Designing a minibinder against molybdenum cofactor guanylyltransferase from Nocardioides

Target, possibly one domain of the full protein: MPTPTTGPNGPRLAAVVLAGGTGERLGGVDKAALVLDGSTLLERALAAVRDADEVLVVGPAAAPRPPTSRPVTWTHEQPPGGGPAAGLLAGVDALAGRPDLVVVLAVDMPRVSHRTVRRLVAGVDAADGAVLVDADGRRQTLAAVYRWQSLQDARPADPAAEHGLPVRRLVARLRLHEVPVVGDEAHDVDTWDDLGPGSRANPSAPPFNDLM
Starting binder, 94 residues: SDDDLTDEEKKKRVIMAKMLALHQVKSVVASLKPSKKKDKLIKEFKKELGKVLKKMPGMSLKEQHKALIKLGQKHINKLHRLKIEQAAEAAAAQ

Co-folded model of the target and the binder:
């Protein structure tokens, strides 16, 4: 296994955590601040990437910023609404250091864990990166580790082309090792029911009085 | 978009935003250790929720929804900050 707590004996890791996205389907709530099992989705993502030396969190400039248990730098793509590839690249551009590897994780996959990220890092080997693959064979390009240089080489020549670019297109020419999911790692939060029992937004929700 | 929603759909979104705020606050509260600061934050949330509910008849459905989302996120963040503080206190005691 890489030695993430010692740093100098393994690859230098940075993380780009994508905290923006589809909060409108959940009633306009910032996904990063949604809670699963007592922790925000952002904090769960930070736990998964705890071996990273530097963490960039990419989210809308106007959104409230949940507190974090470790230092992070917040950034966003310009212009806003560029999509996840533009956000990813804005995060990469905001890195103060030059890592060997970039862990890319969207907050809406809260079951991606530290062990998941370690498997991805190990899975890079001599490739350009490693990507989580779900049971249907779908590559989770936002649950992945990429070589920093490979991402830079893959960028469009015209920076304006990053806006609206699917991540799948950005990484299409990279050699990516596929890392199979274990259990529900790739399940995402998209609806109220995805927030687990007792957090479900439905007519049977607990009465207001249960909050004391 | 919100502009395409019927009044009935807007009413449902308001109800769901209120229920979500309650559920999410309860989830963080359940993860916290007992403390006077925890009790103070719960009391503050209940008080501010009451103020929002009292003002809602004078708001559009869109404004009501936005106020409830903002209230929930504000108090979830305050409670989660306490969680971070409790974890830091436990680490410092070792």
């Amino acid at each position: 296994m890489p030695t993430p707590t010692t740093g100098p004996n393994g690859p230098r890791l940075a993380a780009v955590v994508l905290a923006g996205g589809t909060g409108e389907r959940l009633g306009g709530v910032d996904k990063a601040a949604l809670v699963l099992d007592g922790s925000t989705l952002l904090e769960r993502a930070l736990a998964a990437v705890r071996d990273a030396d530097e963490v960039l969190v990419v989210g809308p400039a106007a959104a409230p910023r949940p507190p974090t248990s470790r230092p992070v730098t917040w950034t966003h793509e310009q212009p806003p609404g560029g999509g996840p590839a533009a956000g990813l690249l804005a995060g990469v551009d905001a890195l103060a250091g030059r890592p060997d590897l970039v862990v890319v994780l969207a907050v809406d996959m809260p079951r991606v864990s530290h062990r998941t990220v370690r498997r991805l890092v190990a899975g890079v080997d001599a490739a350009d990166g490693a990507v989580l693959v779900d049971a249907d064979g779908r590559r989770q390009t936002l649950a992945a580790v990429y070589r920093w240089q490979s991402l830079q080489d893959a960028r469009p020549a015209d920076p304006a082309a990053e806006h609206g670019l699917p991540v799948r297109r950005l990484v299409a020419r990279l050699r990516l090792h596929e890392v199979p999911v274990v259990g529900d790692e790739a399940h995402d939060v998209d609806t109220w029911d995805d927030l687990g029992p007792g957090s479900r937004a439905n007519p049977s929700a607990p009465p207001f009085n249960d909050l004391m | 978009s919100d502009d395409d929603l019927t009044d009935e759909e807007k009413k449902k979104r308001v109800i769901m935003a209120k229920m979500l705020a309650l559920h999410q606050v309860k989830s963080v509260v359940a993860s916290l250790k007992p403390s006077k600061k925890k009790d103070k934050l719960i009391k503050e949330f209940k008080k501010e929720l009451g103020k929002v509910l009292k003002k809602m008849p004078g708001m559009s459905l869109k404004e009501q929804h936005k106020a409830l989302i903002k209230l929930g996120q504000k108090h979830i963040n305050k409670l989660h900050r306490l969680k971070i503080e409790q974890a830091a206190e436990a680490a410092a005691a070792q």

The target is an enzyme that attaches a guanine nucleotide to the molybdenum cofactor. Each structure here is a model, and each verdict on binding is computed from how a structure prediction model scores the interface; nothing has been measured.

The binder is a helical protein that lays three helices on the target. Helix 1 runs along the target's Arg25–Asp30 and Leu34–Gly38 loops, Trp192 and the stretch after it. Binder Leu20 packs on target Val29, Leu34 and Trp192, while the side chains of Gln24, Ser27 and Ser31 hydrogen-bond to the backbone of Val35 and Gly38. Helix 2 touches Leu211 near the target's C-terminus. Helix 3 crosses Gly27, the Ser39–Thr40 stretch and the Pro64–Ser69 loop. The site is thus a mix of greasy patches and exposed loop backbone. In each trial, the parent is the best design so far.

Trial 1 makes four swaps in the starting design: L20Y, H23T, S27T and I84L. Together they are predicted to be very harmful, and the parent stays. In the parent, Leu20 fills a greasy patch, His23 bonds to the backbone of Gly198, Ser27 bonds to that of Gly38, and Ile84 packs on Pro67, Thr68 and Ser69. The model no longer places the variant with confidence, so there are no new contacts to explain the fall or to apportion blame.

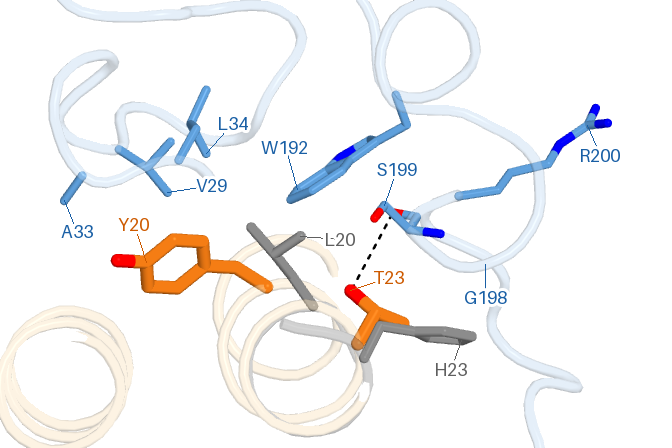
Close-up of L20Y and H23T near target Val29, Leu34, Trp192 and Gly198, with the old side chains gray, the new ones orange and the target's residues blue. Only one of the repeated predictions is pictured each time, with dashes for its possible hydrogen bonds; the description keeps to bonds found in a majority of the models.

Trial 2 combines L20N, S27G, K46L and H80L. Predicted binding is sharply reduced, and the parent stays. Asn20 puts a polar group where Leu20 meets Val29, Leu34 and Trp192, and Gly27 has no side chain to bond with Gly38. Lys46 had packed on Leu211, and His80 on Ser39, Thr40 and Glu43. Losing greasy contact at 20 may contribute, but again the model finds no trustworthy placement, and the four effects can't be separated.

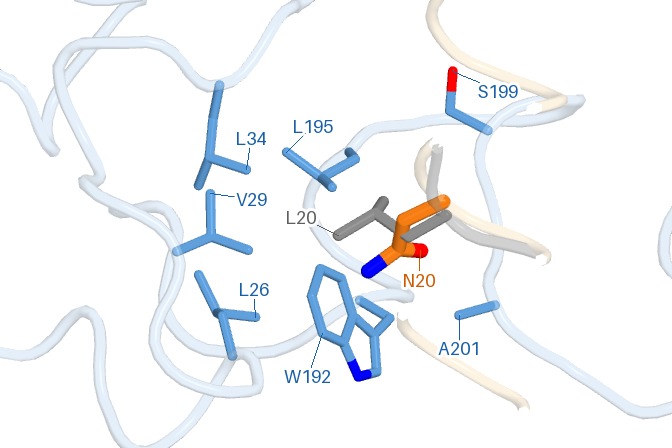
Close-up of L20N, laid onto the earlier design's pose, near target Leu26, Val29, Leu34 and Trp192.

Trial 3 pairs Q24N with N77F. The pair scores far above the parent and replaces it. Asn24 keeps both the packing on Val35 and the bond to its backbone, despite its shorter side chain. Residue 77, on helix 3, changes more: Asn77 touches only Pro67, whereas Phe77 spreads over Ala33, Pro64, Arg65, Pro66 and Pro67. A broad aromatic ring probably suits this proline-rich loop, though the trial doesn't isolate either swap.

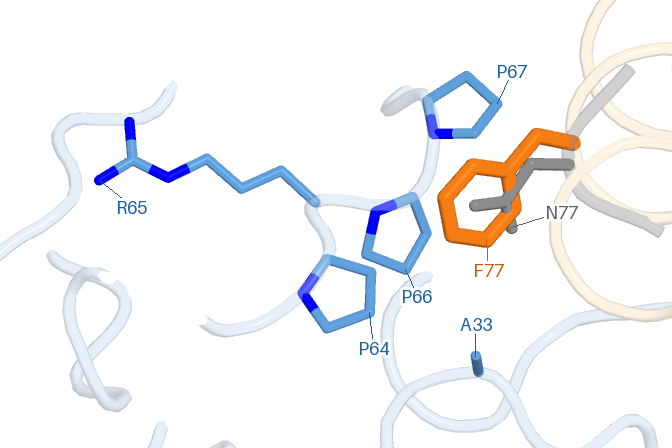
Close-up of N77F near target Ala33, Pro64, Arg65, Pro66 and Pro67.

Trial 4 is a single swap, Q73Y, one helical turn before Phe77. It is predicted to be helpful, and the design becomes the new parent. Gln73 packs only on Pro64; Tyr73 reaches Val29, Asp30, Ala33 and Pro64, and its side chain bonds to the backbone of Asp30. Tyrosine likely works because it offers both an aromatic face and a polar hydroxyl. With nothing else altered, the gain belongs to this swap.

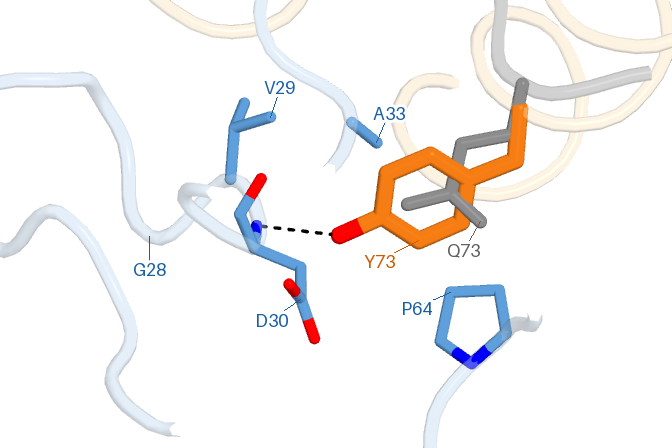
Close-up of Q73Y near target Gly28, Val29, Asp30, Ala33 and Pro64.

Trial 5 tests M19L on helix 1. Predicted binding is essentially unchanged, so the parent stays. Both side chains pack on target Trp192. The model also loses a salt bridge between binder Arg13 and target Glu24, and gains a contact from His23 to Leu195. Leucine and methionine are both greasy and similar in size, which fits the flat result.

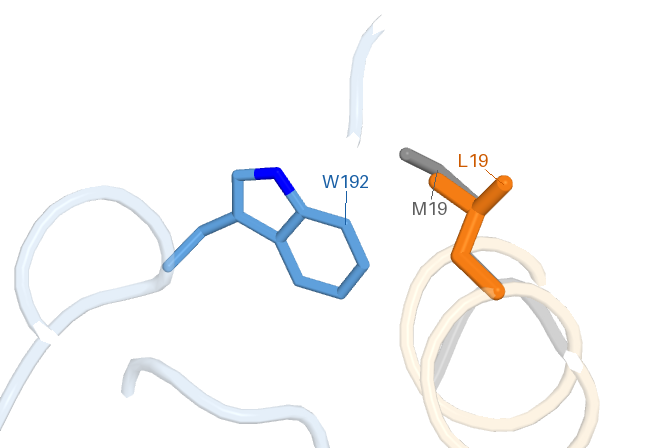
Close-up of M19L beside target Trp192.

Trial 6 brings together N24T, L49F, R81Y and K83Q. The set is computed to be strongly unfavorable, and the parent stays. Thr24 still packs on Val35 but loses the bond to its backbone. Phe49 gains contact with Phe208, while Tyr81 has little left of Arg81's packing on Pro67. Gln83 keeps a bond to the backbone of Gly38 but drops Lys83's bond to Ser39, and nearby His80 loses its bond to Thr40. The lost polar contacts probably outweigh the added ring, though no one swap can be blamed.

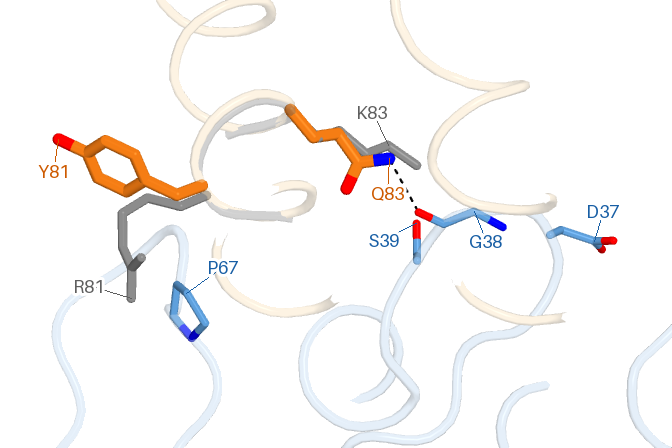
Close-up of K83Q and R81Y near target Asp37, Gly38, Ser39 and Pro67.

Trial 7 swaps H23Y alone. It is predicted to be harmless but no better, so the parent stays. His23 packs on Trp192 and Ser199; Tyr23 gives that up for a marginal touch on Pro206. Small gains elsewhere, such as a bond from Ser31 to the backbone of Gly38, may offset the loss.

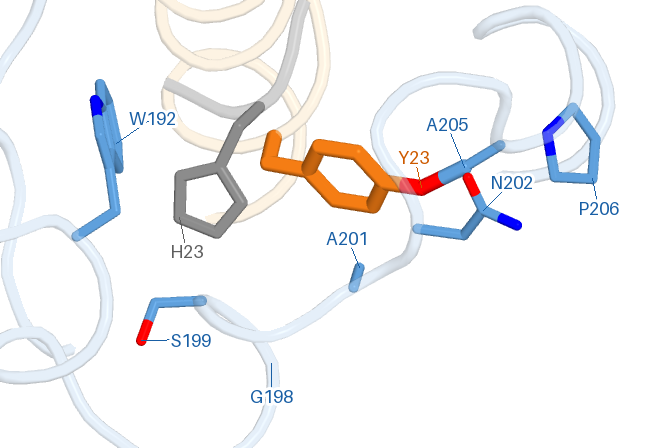
Close-up of H23Y near target Trp192, Ser199, Ala205 and Pro206.

Trial 8 joins L22Q, K26L, L49D and F77E. This combination scores far below the parent, which stays. Leu22 packs on Phe208, and Gln22 has no lasting contact. Leu26 trades Phe208 for Asn202, and position 49 has no steady contact before or after. Glu77 retains only Pro67 from Phe77's wide footprint, and the whole binder shifts. Replacing a large ring with a smaller, charged group is a likely contributor, but the four swaps are not separated.

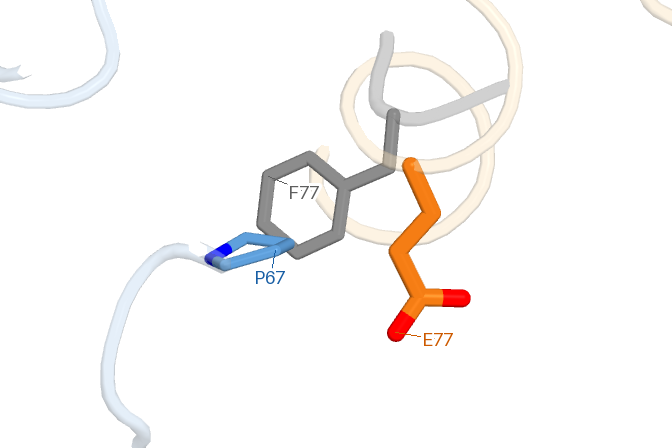
Close-up of F77E near target Pro67, with the old binder laid onto the new pose.

Trial 9 makes S27T and H65D together. Predicted binding is greatly reduced, and the parent stays. The side chain of Ser27 bonds to the backbone of Gly38, and that of His65 to the backbone of Gly27. Threonine keeps the hydroxyl but adds bulk, while aspartate brings a negative charge. Either could be the problem; without a confident placement, the contacts can't say.

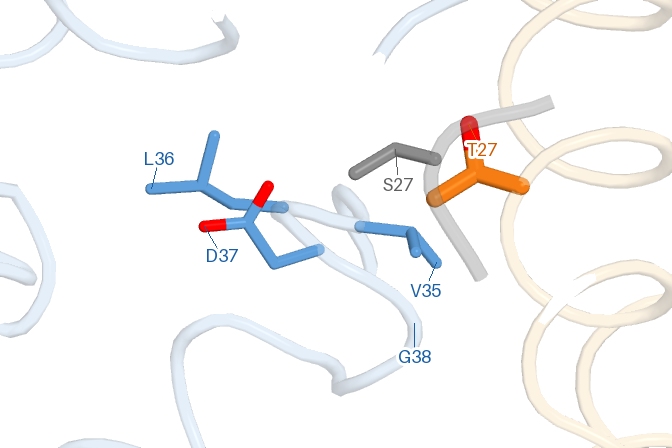
Close-up of S27T near target Val35, Leu36, Asp37 and Gly38.

Trial 10 returns to position 23 with H23A. The computed effect on affinity is negligible, and the parent stays. Alanine leaves only a faint touch on Trp192 and none on Ser199. Since the larger tyrosine is also neutral here, the side chain at 23 seems to matter little in this parent.

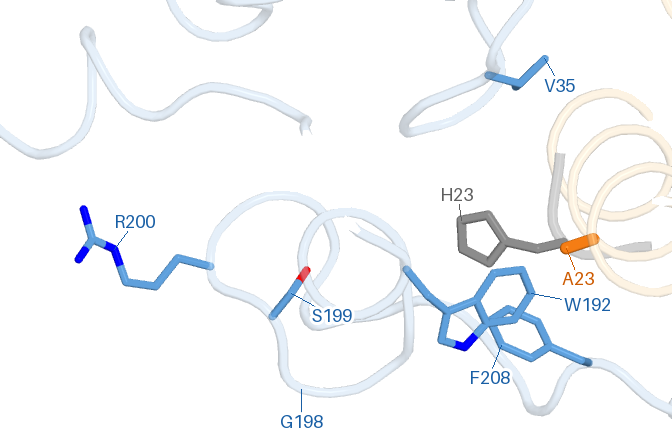
Close-up of H23A near target Val35, Trp192, Gly198 and Ser199.

Trial 11 makes four conservative swaps: L20I, K26S, I69V and I76V. Together they are expected to enhance affinity, and the design becomes the new parent. Ile20 keeps Leu26, Val29 and Trp192 but gives up Leu34, which Asn24 now touches. Ser26 moves from Phe208 to Leu211. Val69 makes lighter contact with Val29, and Val76 stays at the edge of the site, as Ile76 did. His23 also gains a bond to the backbone of Val35. Keeping position 20 greasy is consistent with the result, but the contacts don't show which swap helps.

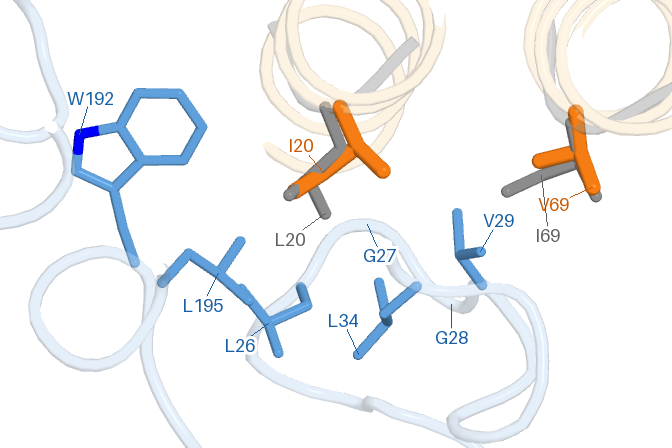
Close-up of L20I and I69V near target Leu26, Gly27, Val29, Leu34 and Trp192.

Trial 12 pairs V25I with L49I. It scores level with the parent, which stays. Residue 25 packs on Leu211 and residue 49 on Met212 both before and after. Exchanging one greasy side chain for another of similar size leaves the contacts, and the prediction, much as they were.

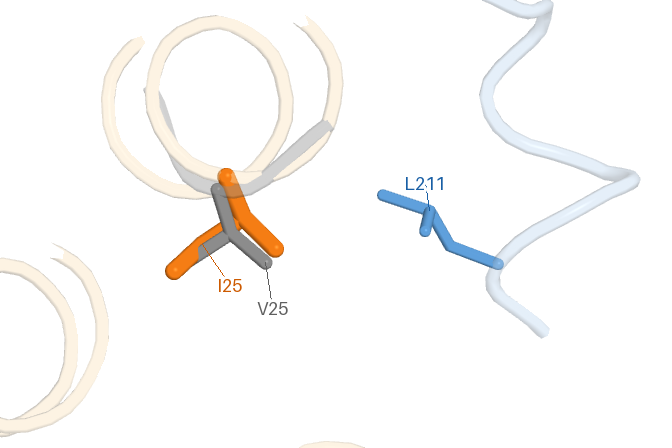
Close-up of V25I beside target Leu211.

Trial 13 combines L22F, V28A, H65V and R81N. The set is predicted to be very harmful, and the parent stays. Phe22 gains packing on Phe208, and Asn81 keeps Pro67. Against that, Ala28 mostly loses Val35, and Val65 can't make His65's side-chain bond to the backbone of Gly27. Lost greasy surface and a lost polar contact are plausible causes, though they arrive together.

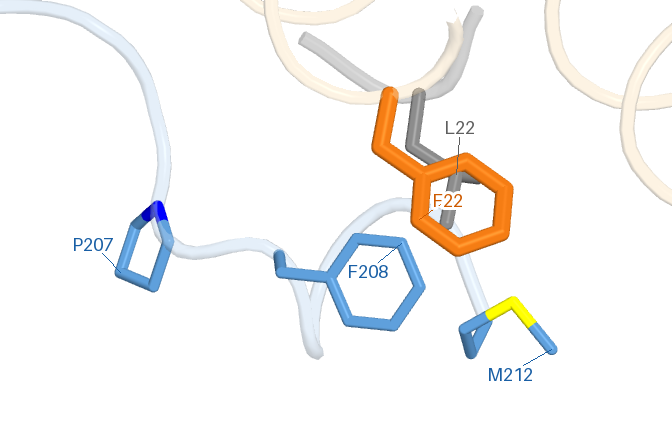
Close-up of L22F near target Pro207, Phe208 and Met212.

Trial 14 changes N24M, V28A, F45W and Y73Q. Predicted binding falls steeply, and the parent stays. Met24 still packs on Leu34 and Val35 but cannot bond to the backbone of Val35. Ala28 again thins the contact with Val35, while Trp45 gains a bond to the backbone of Leu211. Gln73 loses both Val29 and the bond to Asp30. Undoing the tyrosine that helped on its own probably costs something here, with the other swaps' shares unknown.

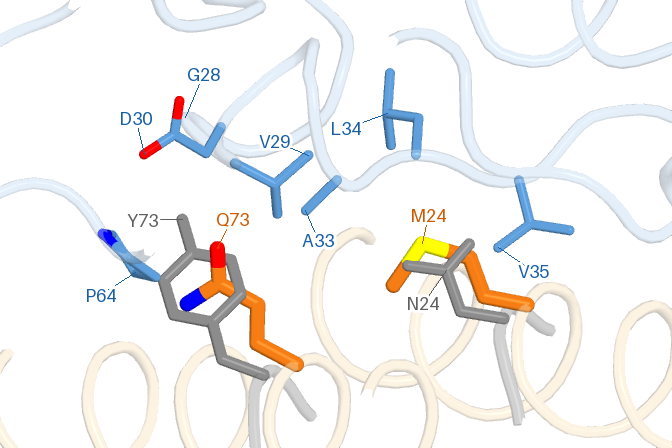
Close-up of Y73Q and N24M near target Val29, Asp30, Ala33, Leu34, Val35 and Pro64.

Trial 15 is H80R alone. It is computed to be highly unfavorable, and the parent stays. His80 packs on Ser39, Thr40 and Glu43 and bonds to the backbone of Thr40. Arg80 instead bonds to the backbone of Gly38, and Lys83 loses its bonds to Gly38 and Ser39. The larger, positively charged arginine may be displacing Lys83, gaining one contact at the expense of several.

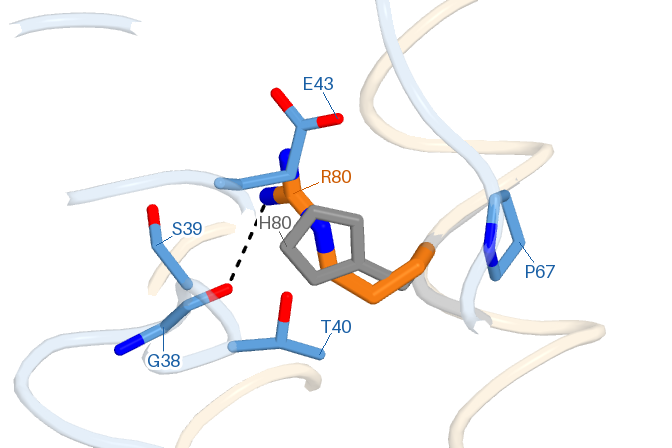
Close-up of H80R near target Gly38, Ser39, Thr40, Glu43 and Pro67.

Trial 16 joins M16W and F77T. The pair is expected to reduce affinity severely, and the parent stays. Met16 packs on Leu26, Gly27 and Trp192, and Phe77 covers Ala33 and the Pro64–Pro67 loop. Tryptophan is much bulkier than methionine, and threonine much smaller than phenylalanine, so either could hurt. The model gives no reliable placement to decide between them.

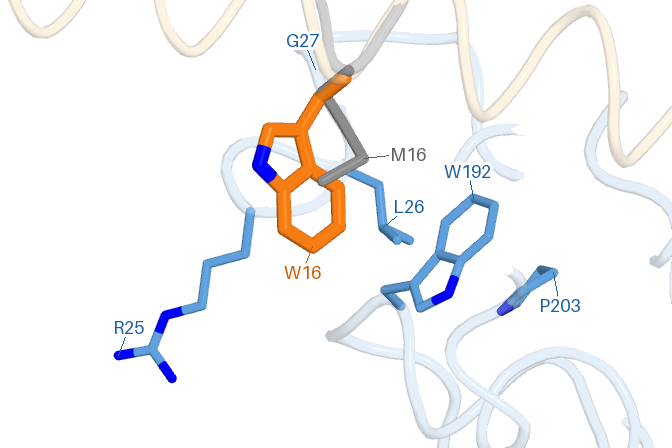
Close-up of M16W near target Arg25, Leu26, Gly27, Trp192 and Pro203.

Trial 17 pairs F45L with V69A. Predicted binding is reduced, though less drastically than in many other trials, and the parent stays. Phe45 lightly touches Leu211, and Val69 lightly touches Gly27 and Val29; their smaller replacements hold no steady contact. Lost greasy surface is the likely reason, shared between the two in unknown proportion.

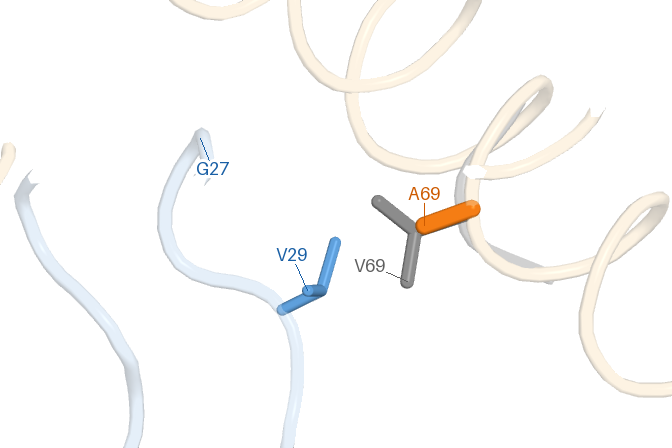
Close-up of V69A near target Gly27 and Val29.

The best design overall is therefore the one from trial 11, which carries Q24N, N77F, Q73Y, L20I, K26S, I69V and I76V and is predicted to bind far better than the start.

Final binder: SDDDLTDEEKKKRVIMAKMIALHNVSSVVASLKPSKKKDKLIKEFKKELGKVLKKMPGMSLKEQHKALVKLGYKHVFKLHRLKIEQAAEAAAAQ

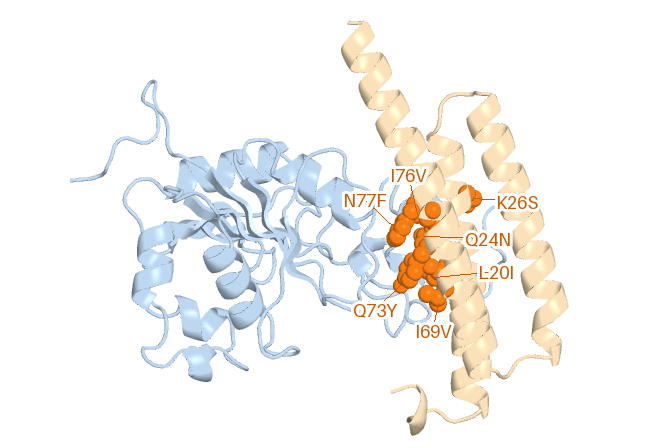
The whole final complex, with the target pale blue, the binder pale orange and the side chains that differ from the start shown as orange spheres.

What the predictions favor for this target is aromatic cover on one side and well-placed polar side chains on the other. The clearest lesson is at 73, where tyrosine helps by itself, packing near Val29, Ala33 and Pro64 and bonding to the backbone of Asp30. Position 77 appears to want a broad ring over the Pro64–Pro67 loop: phenylalanine arrives in a strongly improved pair, and glutamate and threonine both appear in failing sets. Position 80 should stay histidine, since arginine alone is very costly.

Position 20 seems to need a greasy, branched side chain against Val29 and Trp192; leucine and isoleucine serve, while tyrosine and asparagine occur only in failing groups. Position 24 is best served by a side chain that bonds to the backbone of Val35, as asparagine does. It seems prudent to keep Ser27, Val28, His65 and Lys83, because every set that changes them fares far worse, though none tests them alone. Positions 19, 23 and 25 look more forgiving: leucine at 19, tyrosine or alanine at 23 and isoleucine at 25 make little difference. What to avoid is trading greasy contact for charge or a much smaller side chain, and adding bulk beside polar contacts that already work.